# A Nanobody Against Nitrile Hydratase

The surface this nanobody covers on nitrile hydratase from Chloroflexota combines strands, helices and loops, with aromatic and aliphatic side chains lying among charged ones.

Target sequence, possibly a single domain: MTPRWQNWNGSGSSVAESETARYRPGDRVRIRVGTPPTHFRTPEYIQGKEGRIDFLYGAFKNPESLAYGGGGLPAQPLYRVEFDQTELWQDYSGPDTDTLLIDIYQHWLESI

Starting nanobody, numbered sequentially along its chain: QVQLQESGGGLVQPGGSLRLSCAASGFTFDIYTMSWVRQAPGEGREWVSRIHGIDGETYYADSVKGRFTIARDNVKNTLYLLMDSLKSDDTAVYYCARSFGIVTHVKAMDYWGQGTQVTVSS

In silico complex, binder last:
């Protein structure tokens, strides 16, 4: 459990409609491949790739719903997912210690 | 249409201060990580700072820590960089960039502003 969660006072959606979290830290996941929609929150460079759940932030309004004029409900669990940069970039020449931790909503994740 | 527009650059003497702004539109600003990235003449792009949208955590490159402050106003959809104690090697074009988390690699940022020039003249 994350102490001193900043979303404490802004929790208008925390008792409202939310999807239940399906993943825990350490879980391996694959990122869904979306059809090319005009608006989505998951960057193309991680789609179809495998990552590891690092952290669960909680549930937040769905940005794809908000982008199309919806209310953002049900709120979706949002995870920090870790990726190996050498598997993402064919010409990667940076240090192995570069951080690539991406915030990904649950509806873009699938079990391996 | 995602747009990012920087402003506030200019010419300043060493030891001086500037505040950069980045006006954002066309997306749900408060759920994205926003970054400042700079490019000095003849150099590659250097990540400077980021601020996380959801938890507001701030991070800084070692070269600017203690001198620069990143902030965001999620009501005005504006990102800021307060630069103090400026040095000649802070001279660069400063870009506002959108990202999806804890990233410092420029390839992981999907939208960029046009940049604003900061020149620190000795």
């Amino acid at each position: 459990m994350t102490p001193r969660w900043q979303n404490w006072n802004g929790s208008g959606s925390s008792v409202a409609e939310s999807e239940t979290a399906r993943y825990r830290p350490g879980d391996r996941v694959r990122i869904r491949v979306g059809t090319p929609p005009t608006h989505f929150r998951t960057p193309e460079y991680i789609q179809g790739k495998e990552g590891r759940i690092d952290f669960l932030y909680g549930a937040f309004k769905n940005p794809e719903s908000l982008a199309y004029g919806g209310g953002g409900l049900p709120a979706q669990p949002l995870y920090r997912v870790e990726f190996d940069q050498t598997e993402l970039w064919q010409d990667y020449s940076g240090p192995d210690t570069d951080t690539l931790l991406i915030d990904i909503y649950q509806h873009w994740l699938e079990s391996i | 249409q995602v747009q990012l527009q920087e402003s506030g650059g200019g010419l300043v003497q060493p030891g001086g201060s500037l505040r950069l702004s980045c006006a954002a539109s066309g997306f749900t600003f408060d759920i994205y990580t926003m970054s400042w990235v700079r490019q000095a003449p003849g150099e590659g792009r250097e990540w400077v700072s980021r601020i996380h949208g959801i938890d507001g955590e701030t991070y800084y490159a070692d070269s600017v820590k203690g001198r620069f402050t990143i902030a965001r106003d999620n009501v005005k959809n504006t990102l800021y960089l307060l630069m103090d104690s400026l040095k000649s090697d802070d001279t660069a074009v400063y870009y506002c960039a959108r990202s999806f988390g804890i990233v410092t690699h420029v390839k992981a940022m999907d939208y960029w502003g046009q940049g604003t020039q900061v020149t620190v003249s000795s």

Every structure and outcome here reflects a prediction model's view of the interface, with nothing measured in a lab. Each design edits the parent, meaning the best design so far, and is compared with it.

## The CDR1 edge

We try T28I, and predicted binding rises. In CDR1, T28 only grazes target L66, whereas I28 rests against target P63 and L66 in a shifted pose. A nonpolar side chain probably suits this hydrophobic patch better than a hydroxyl. T28I is carried forward.

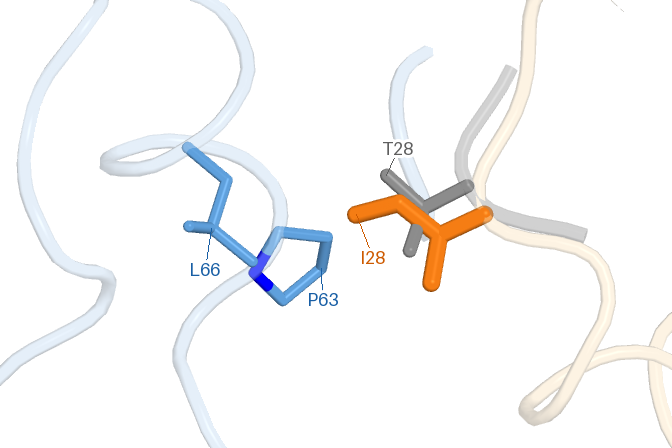
T28I beside target P63 and L66, with the old side chain gray, the new one orange and target residues blue. Throughout, dashed lines are the polar contacts of just the one model drawn; only those that persist from model to model count as bonds in the text.

The variant pairing Y32S in CDR1 with I102F in CDR3 is predicted to bind less avidly than the parent. Serine gives up the tyrosine's contact with target R41, while F102 keeps the contacts with target R80 and L101. The pose moves, and binder I31 loses its backbone hydrogen bond to target R41. Neither edit can be blamed alone.

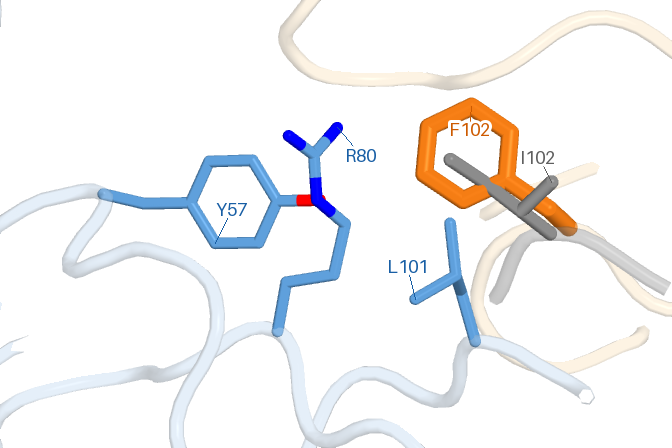
I102F with target Y57, R80 and L101.

## Around target D103

Carrying F100P, the binder is predicted to attach far less firmly. In CDR3, F100 lies against target R41, P43 and I102, and its backbone hydrogen-bonds to that of target D103. The variant cannot be placed reliably; losing the aromatic ring and constraining the loop may both matter.

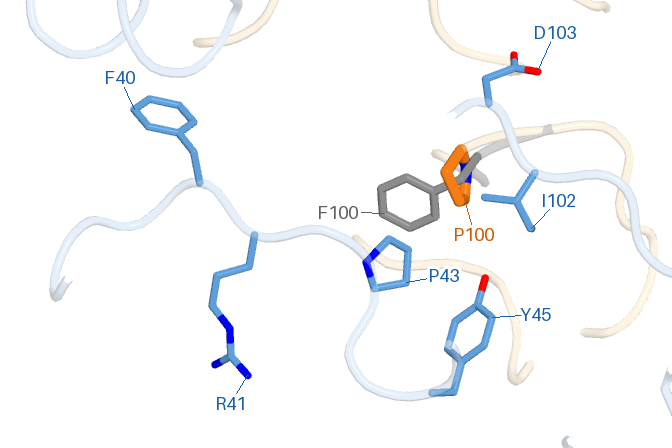
F100P with target R41, P43, I102 and D103.

Should F100N be adopted, the target is expected to be held more weakly. Asparagine still touches target P43 and I102 and hydrogen-bonds to target R41 and D103. These polar contacts apparently cannot replace a broad aromatic face.

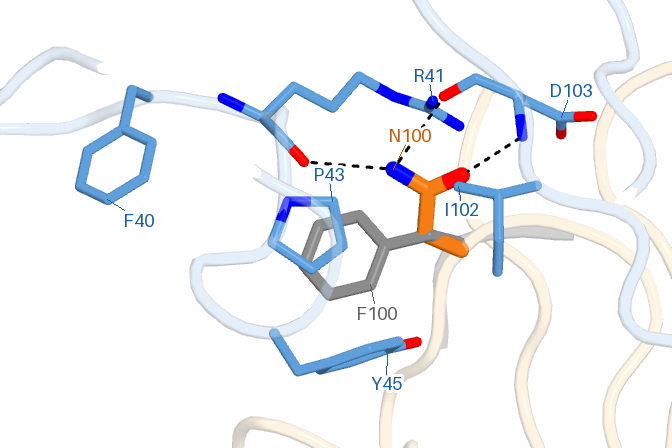
F100N with target R41, P43, I102 and D103.

We evaluate H52N, and the modelled binder binds far more weakly than the parent. In CDR2, H52 both touches and hydrogen-bonds to target Y57 and D103. The variant has no dependable pose, but the shorter asparagine may be unable to bridge these partners.

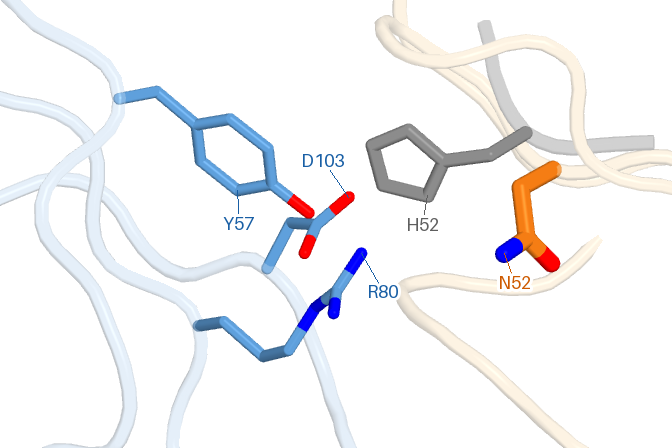
H52N with target Y57, R80 and D103.

## The flanks at target F60 and W89

What I54E does to predicted binding is reduce it sharply. The side chain of I54, in CDR2, nestles among target Y57, F60 and L78, while its backbone hydrogen-bonds to target R4. No trustworthy pose emerges with glutamate, plausibly because burying a charge in this hydrophobic cluster is costly.

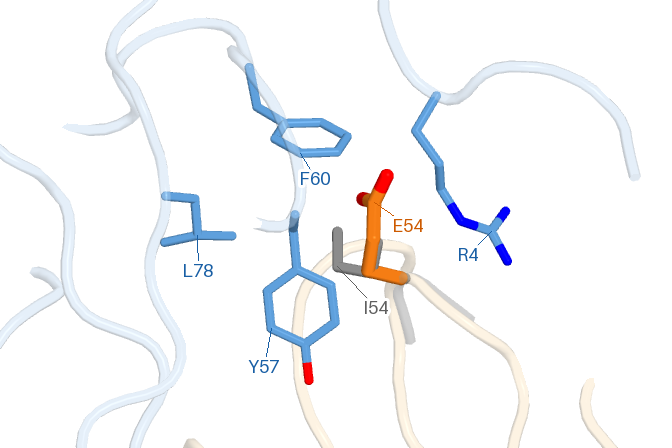
I54E laid onto the parent's pose, with target R4, Y57, F60 and L78.

We try K107E with A108G in CDR3, and binding drops, per the model. E107 still touches target W89 but lacks lysine's salt bridge to target D91. G108 keeps the backbone hydrogen bond to target Y45 but loses alanine's packing against target Y45 and W89. Either loss could be responsible.

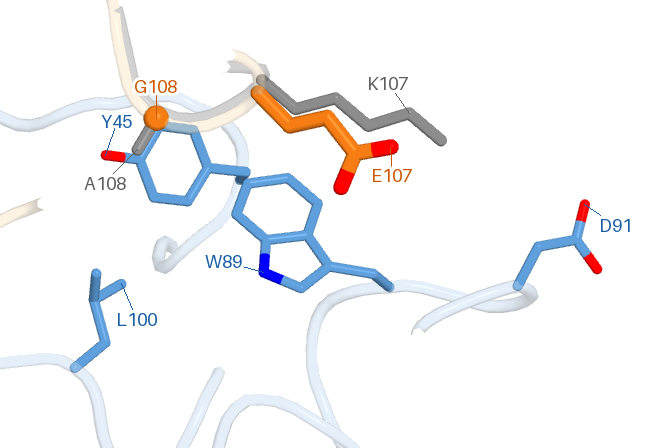
K107E and A108G with target Y45, W89, D91 and L100.

## Beside target R41

The variant combining F100L and K107R is predicted to bind far less avidly than the parent. It replaces both the ring against target R41 and the lysine paired with target D91. Its placement is too uncertain for contacts to explain the result or separate the edits.

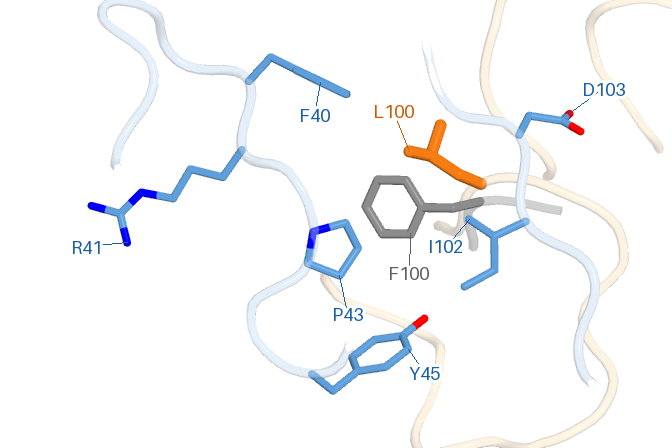
F100L with target R41, P43, I102 and D103.

Carrying Y32D, the binder is expected to attach less firmly. Aspartate trades tyrosine's packing against target R41 for a salt bridge. The pose shifts, binder I31 loses its hydrogen bond to target R41 and its contact with target P63, and binder I54 leaves target L78. One new charge pair seems not to repay these losses.

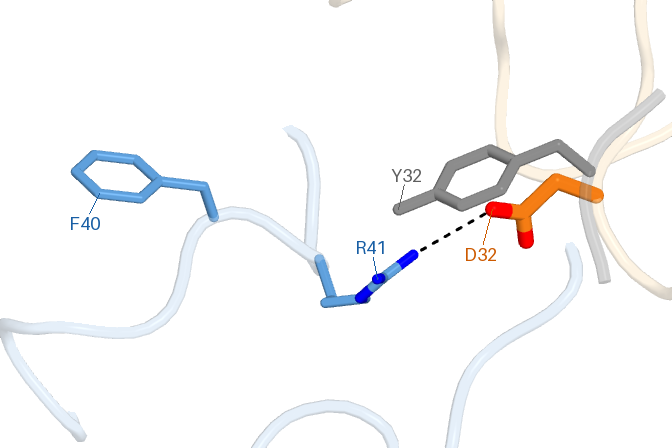
Y32D with target F40 and R41.

## The aromatic patch at target Y45, W89 and Y92

Should H105Y be adopted, the target is predicted to be held more tightly. In CDR3, H105 touches target Y92, while Y105 reaches both target W89 and Y92. Binder A108 also gains contact with target L100. The larger ring probably covers this patch more fully, and H105Y joins the parent.

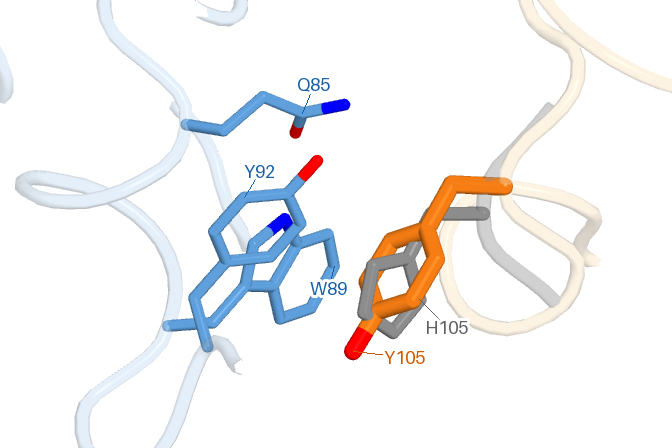
H105Y with target Q85, W89 and Y92.

We evaluate A108V, and computed binding is far weaker than the parent's. Alanine fits against target Y45, W89 and L100, with a backbone hydrogen bond to that tyrosine. The variant finds no convincing pose, which suggests too little room for a branched side chain.

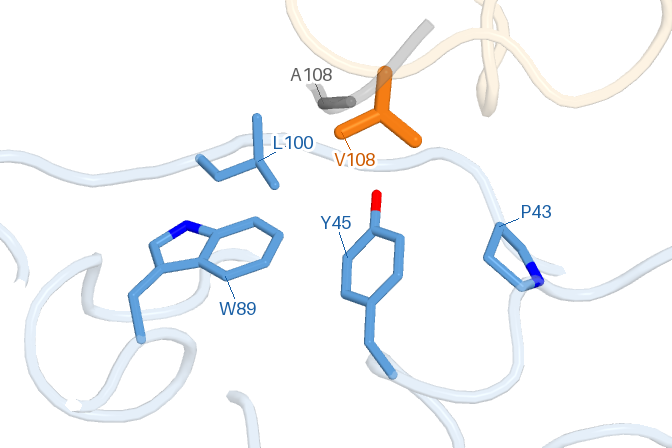
A108V with target P43, Y45, W89 and L100.

## The charges at target D91 and R4

What G53S and K107R together do to predicted binding is improve it. In CDR2, G53 has no stable contact, and S53 only brushes target W5 and D103. R107 keeps lysine's contact with target W89 and salt bridge to target D91. Hydrogen bonds from binder H52 to target Y57 and from binder I102 to target L101 disappear, so the contacts do not explain the gain. Both edits are carried forward, with neither credited alone.

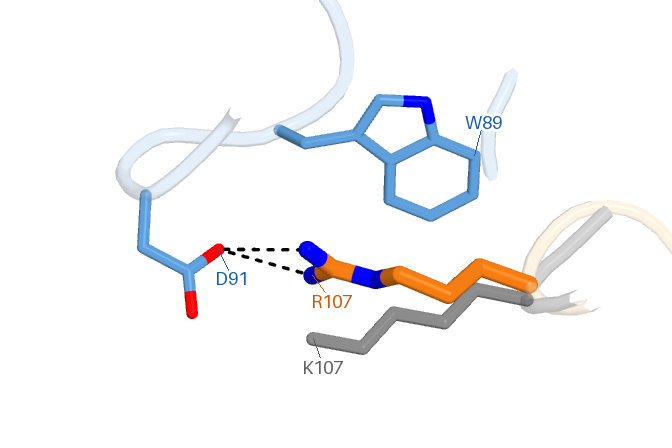
K107R with target W89 and D91.

We try D30K, and modelled binding holds about steady. In CDR1, D30 forms a salt bridge with target R4, whereas lysine finds no lasting partner, and binder I54 loses contact with target Y57. The bridge appears dispensable, perhaps because water competes for it. The parent keeps D30.

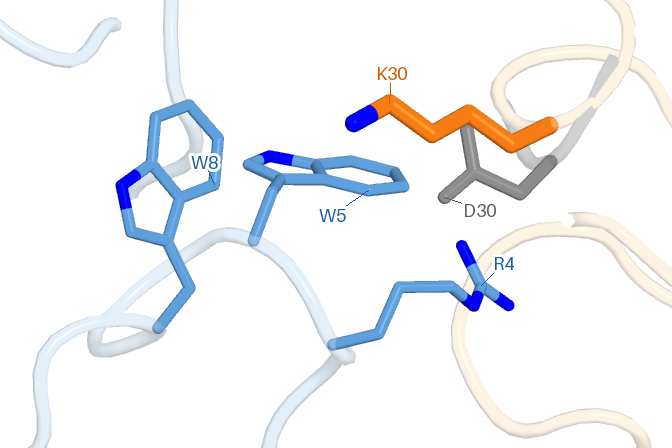
D30K with target R4, W5 and W8.

## Along CDR3

The F100P variant of this updated parent is expected to bind far less avidly. Proline touches target P43 and I102 and keeps the backbone hydrogen bond to target D103, but loses target R41. As the pose shifts, binder H52 loses its hold on target Y57 and D103, and binder A108 no longer packs against target Y45. The phenylalanine may therefore help seat other parts of the binder.

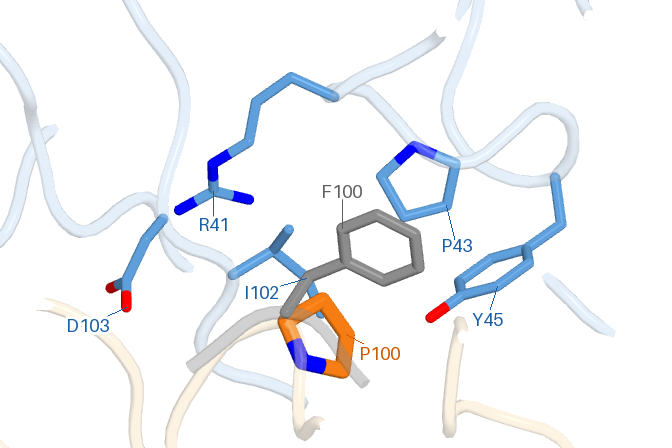
F100P with target R41, P43, Y45, I102 and D103.

Carrying F100P and Y105F, the binder is predicted to attach far less firmly. In the parent, F100 meets target R41 and P43, and Y105 meets target Q85, W89 and Y92; the variant's pose is unresolved. Since F100P alone causes a large drop, we learn little about the tyrosine's hydroxyl.

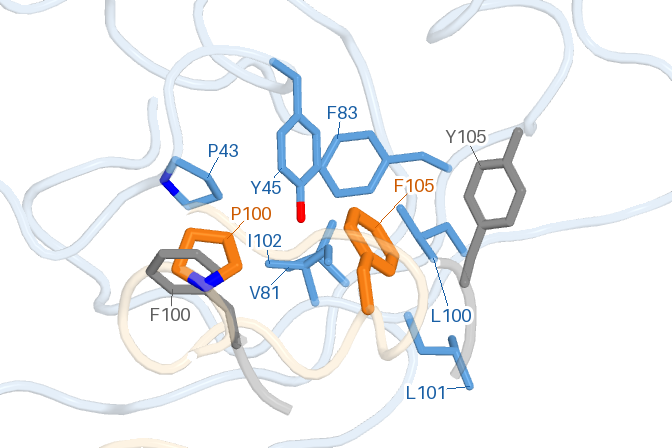
Y105F and F100P laid onto the parent's pose, with target P43, Y45, L100 and I102.

Should Y105R be adopted, the target is expected to be held more weakly. Arginine leaves target Q85, W89 and Y92 for a salt bridge with target D98 and contact with target L100. As at binder position 32, a charge pair seems a poor exchange for aromatic packing.

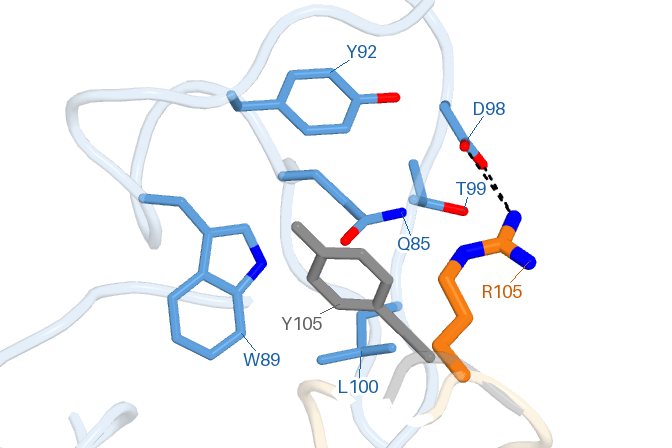
Y105R with target Q85, W89, Y92, D98 and L100.

We evaluate G101E, and this binder is computed to bind far more weakly than the parent. Glycine just skims target D103, and the variant cannot be positioned with confidence. Glutamate might crowd the strand, repel that aspartate or disfavor a backbone shape that glycine allows.

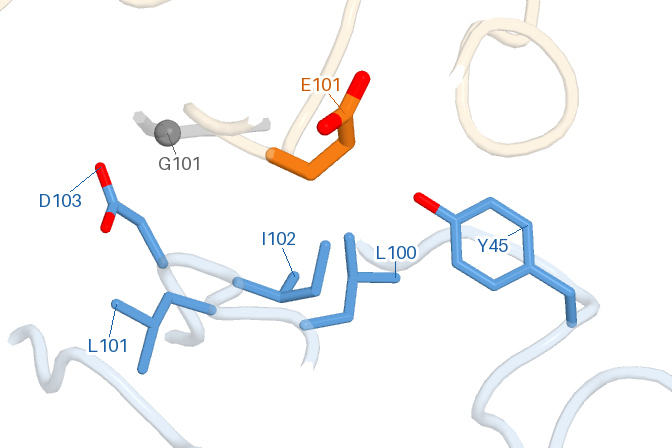
G101E laid onto the parent's pose, with target Y45, L101, I102 and D103.

## The target loop from F40 to P43

What Y32W does to predicted binding is reduce it greatly. Tryptophan lies against target F40 instead of R41, although binder I102 regains its backbone hydrogen bond to target L101. Serine, aspartate and tryptophan all lose the packing against target R41, suggesting that tyrosine's particular fit matters.

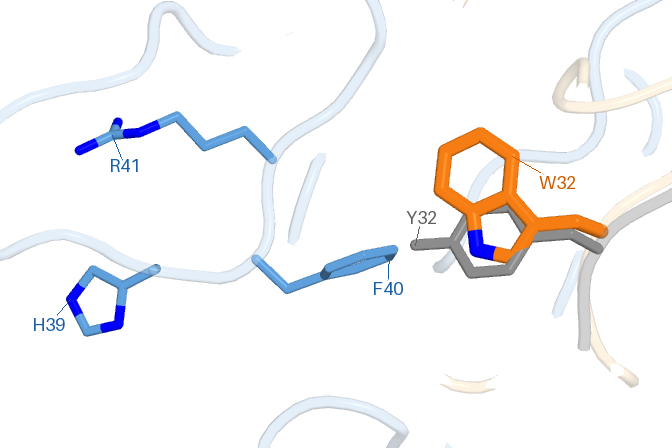
Y32W with target H39, F40 and R41.

We try F100A, and binding drops, per the model. Alanine keeps the contact with target P43 and the backbone bond to target D103, but meets target R41 through a backbone hydrogen bond in place of packing. Contacts regained by binder I28 and I102 apparently do not make up for the missing ring.

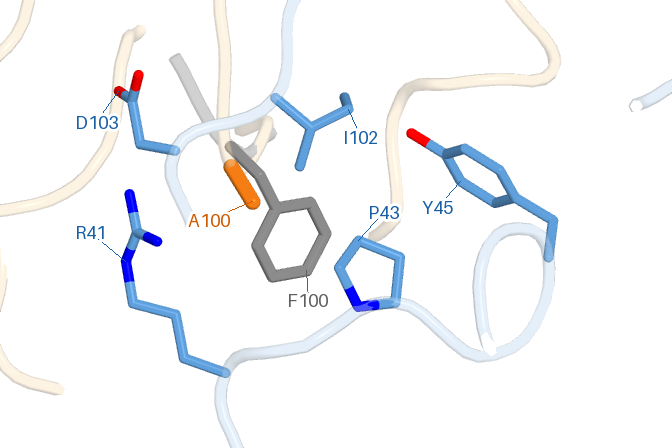
F100A with target R41, P43, I102 and D103.

## The whole interface

The best design overall carries T28I, G53S, H105Y and K107R. It is predicted to bind far better than the start, with moderate confidence in the modelled interface.

Final sequence: QVQLQESGGGLVQPGGSLRLSCAASGFIFDIYTMSWVRQAPGEGREWVSRIHSIDGETYYADSVKGRFTIARDNVKNTLYLLMDSLKSDDTAVYYCARSFGIVTYVRAMDYWGQGTQVTVSS

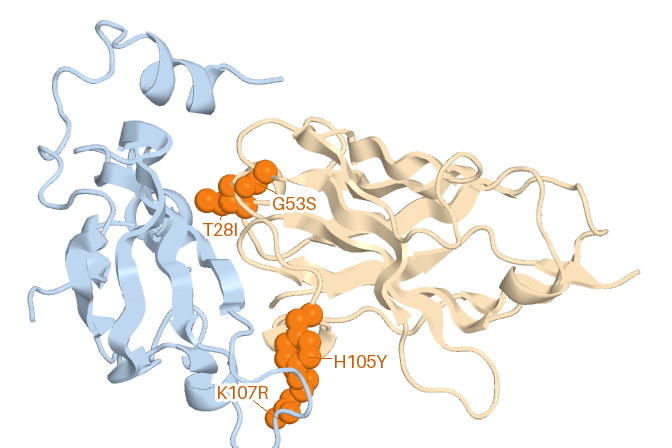
The final complex, with the target pale blue, the binder pale orange and side chains that differ from the start as orange spheres.

The predictions favor a binder with well-fitted rings: F100 and Y32 against target R41, H52 by target Y57 and D103, and Y105 across target W89 and Y92. They favor nonpolar side chains at binder position 28, near target L66, and position 54, near target F60 and L78. Binder positions 101 and 108 do best as glycine and alanine. A positive residue at binder position 107 complements target D91, with arginine supported only alongside S53, while binder position 30 tolerates a charge reversal.

The predictions argue against proline at binder position 100, tryptophan at 32, glutamate at 54 or 101, branching at 108, and giving up aromatic packing to gain a salt bridge.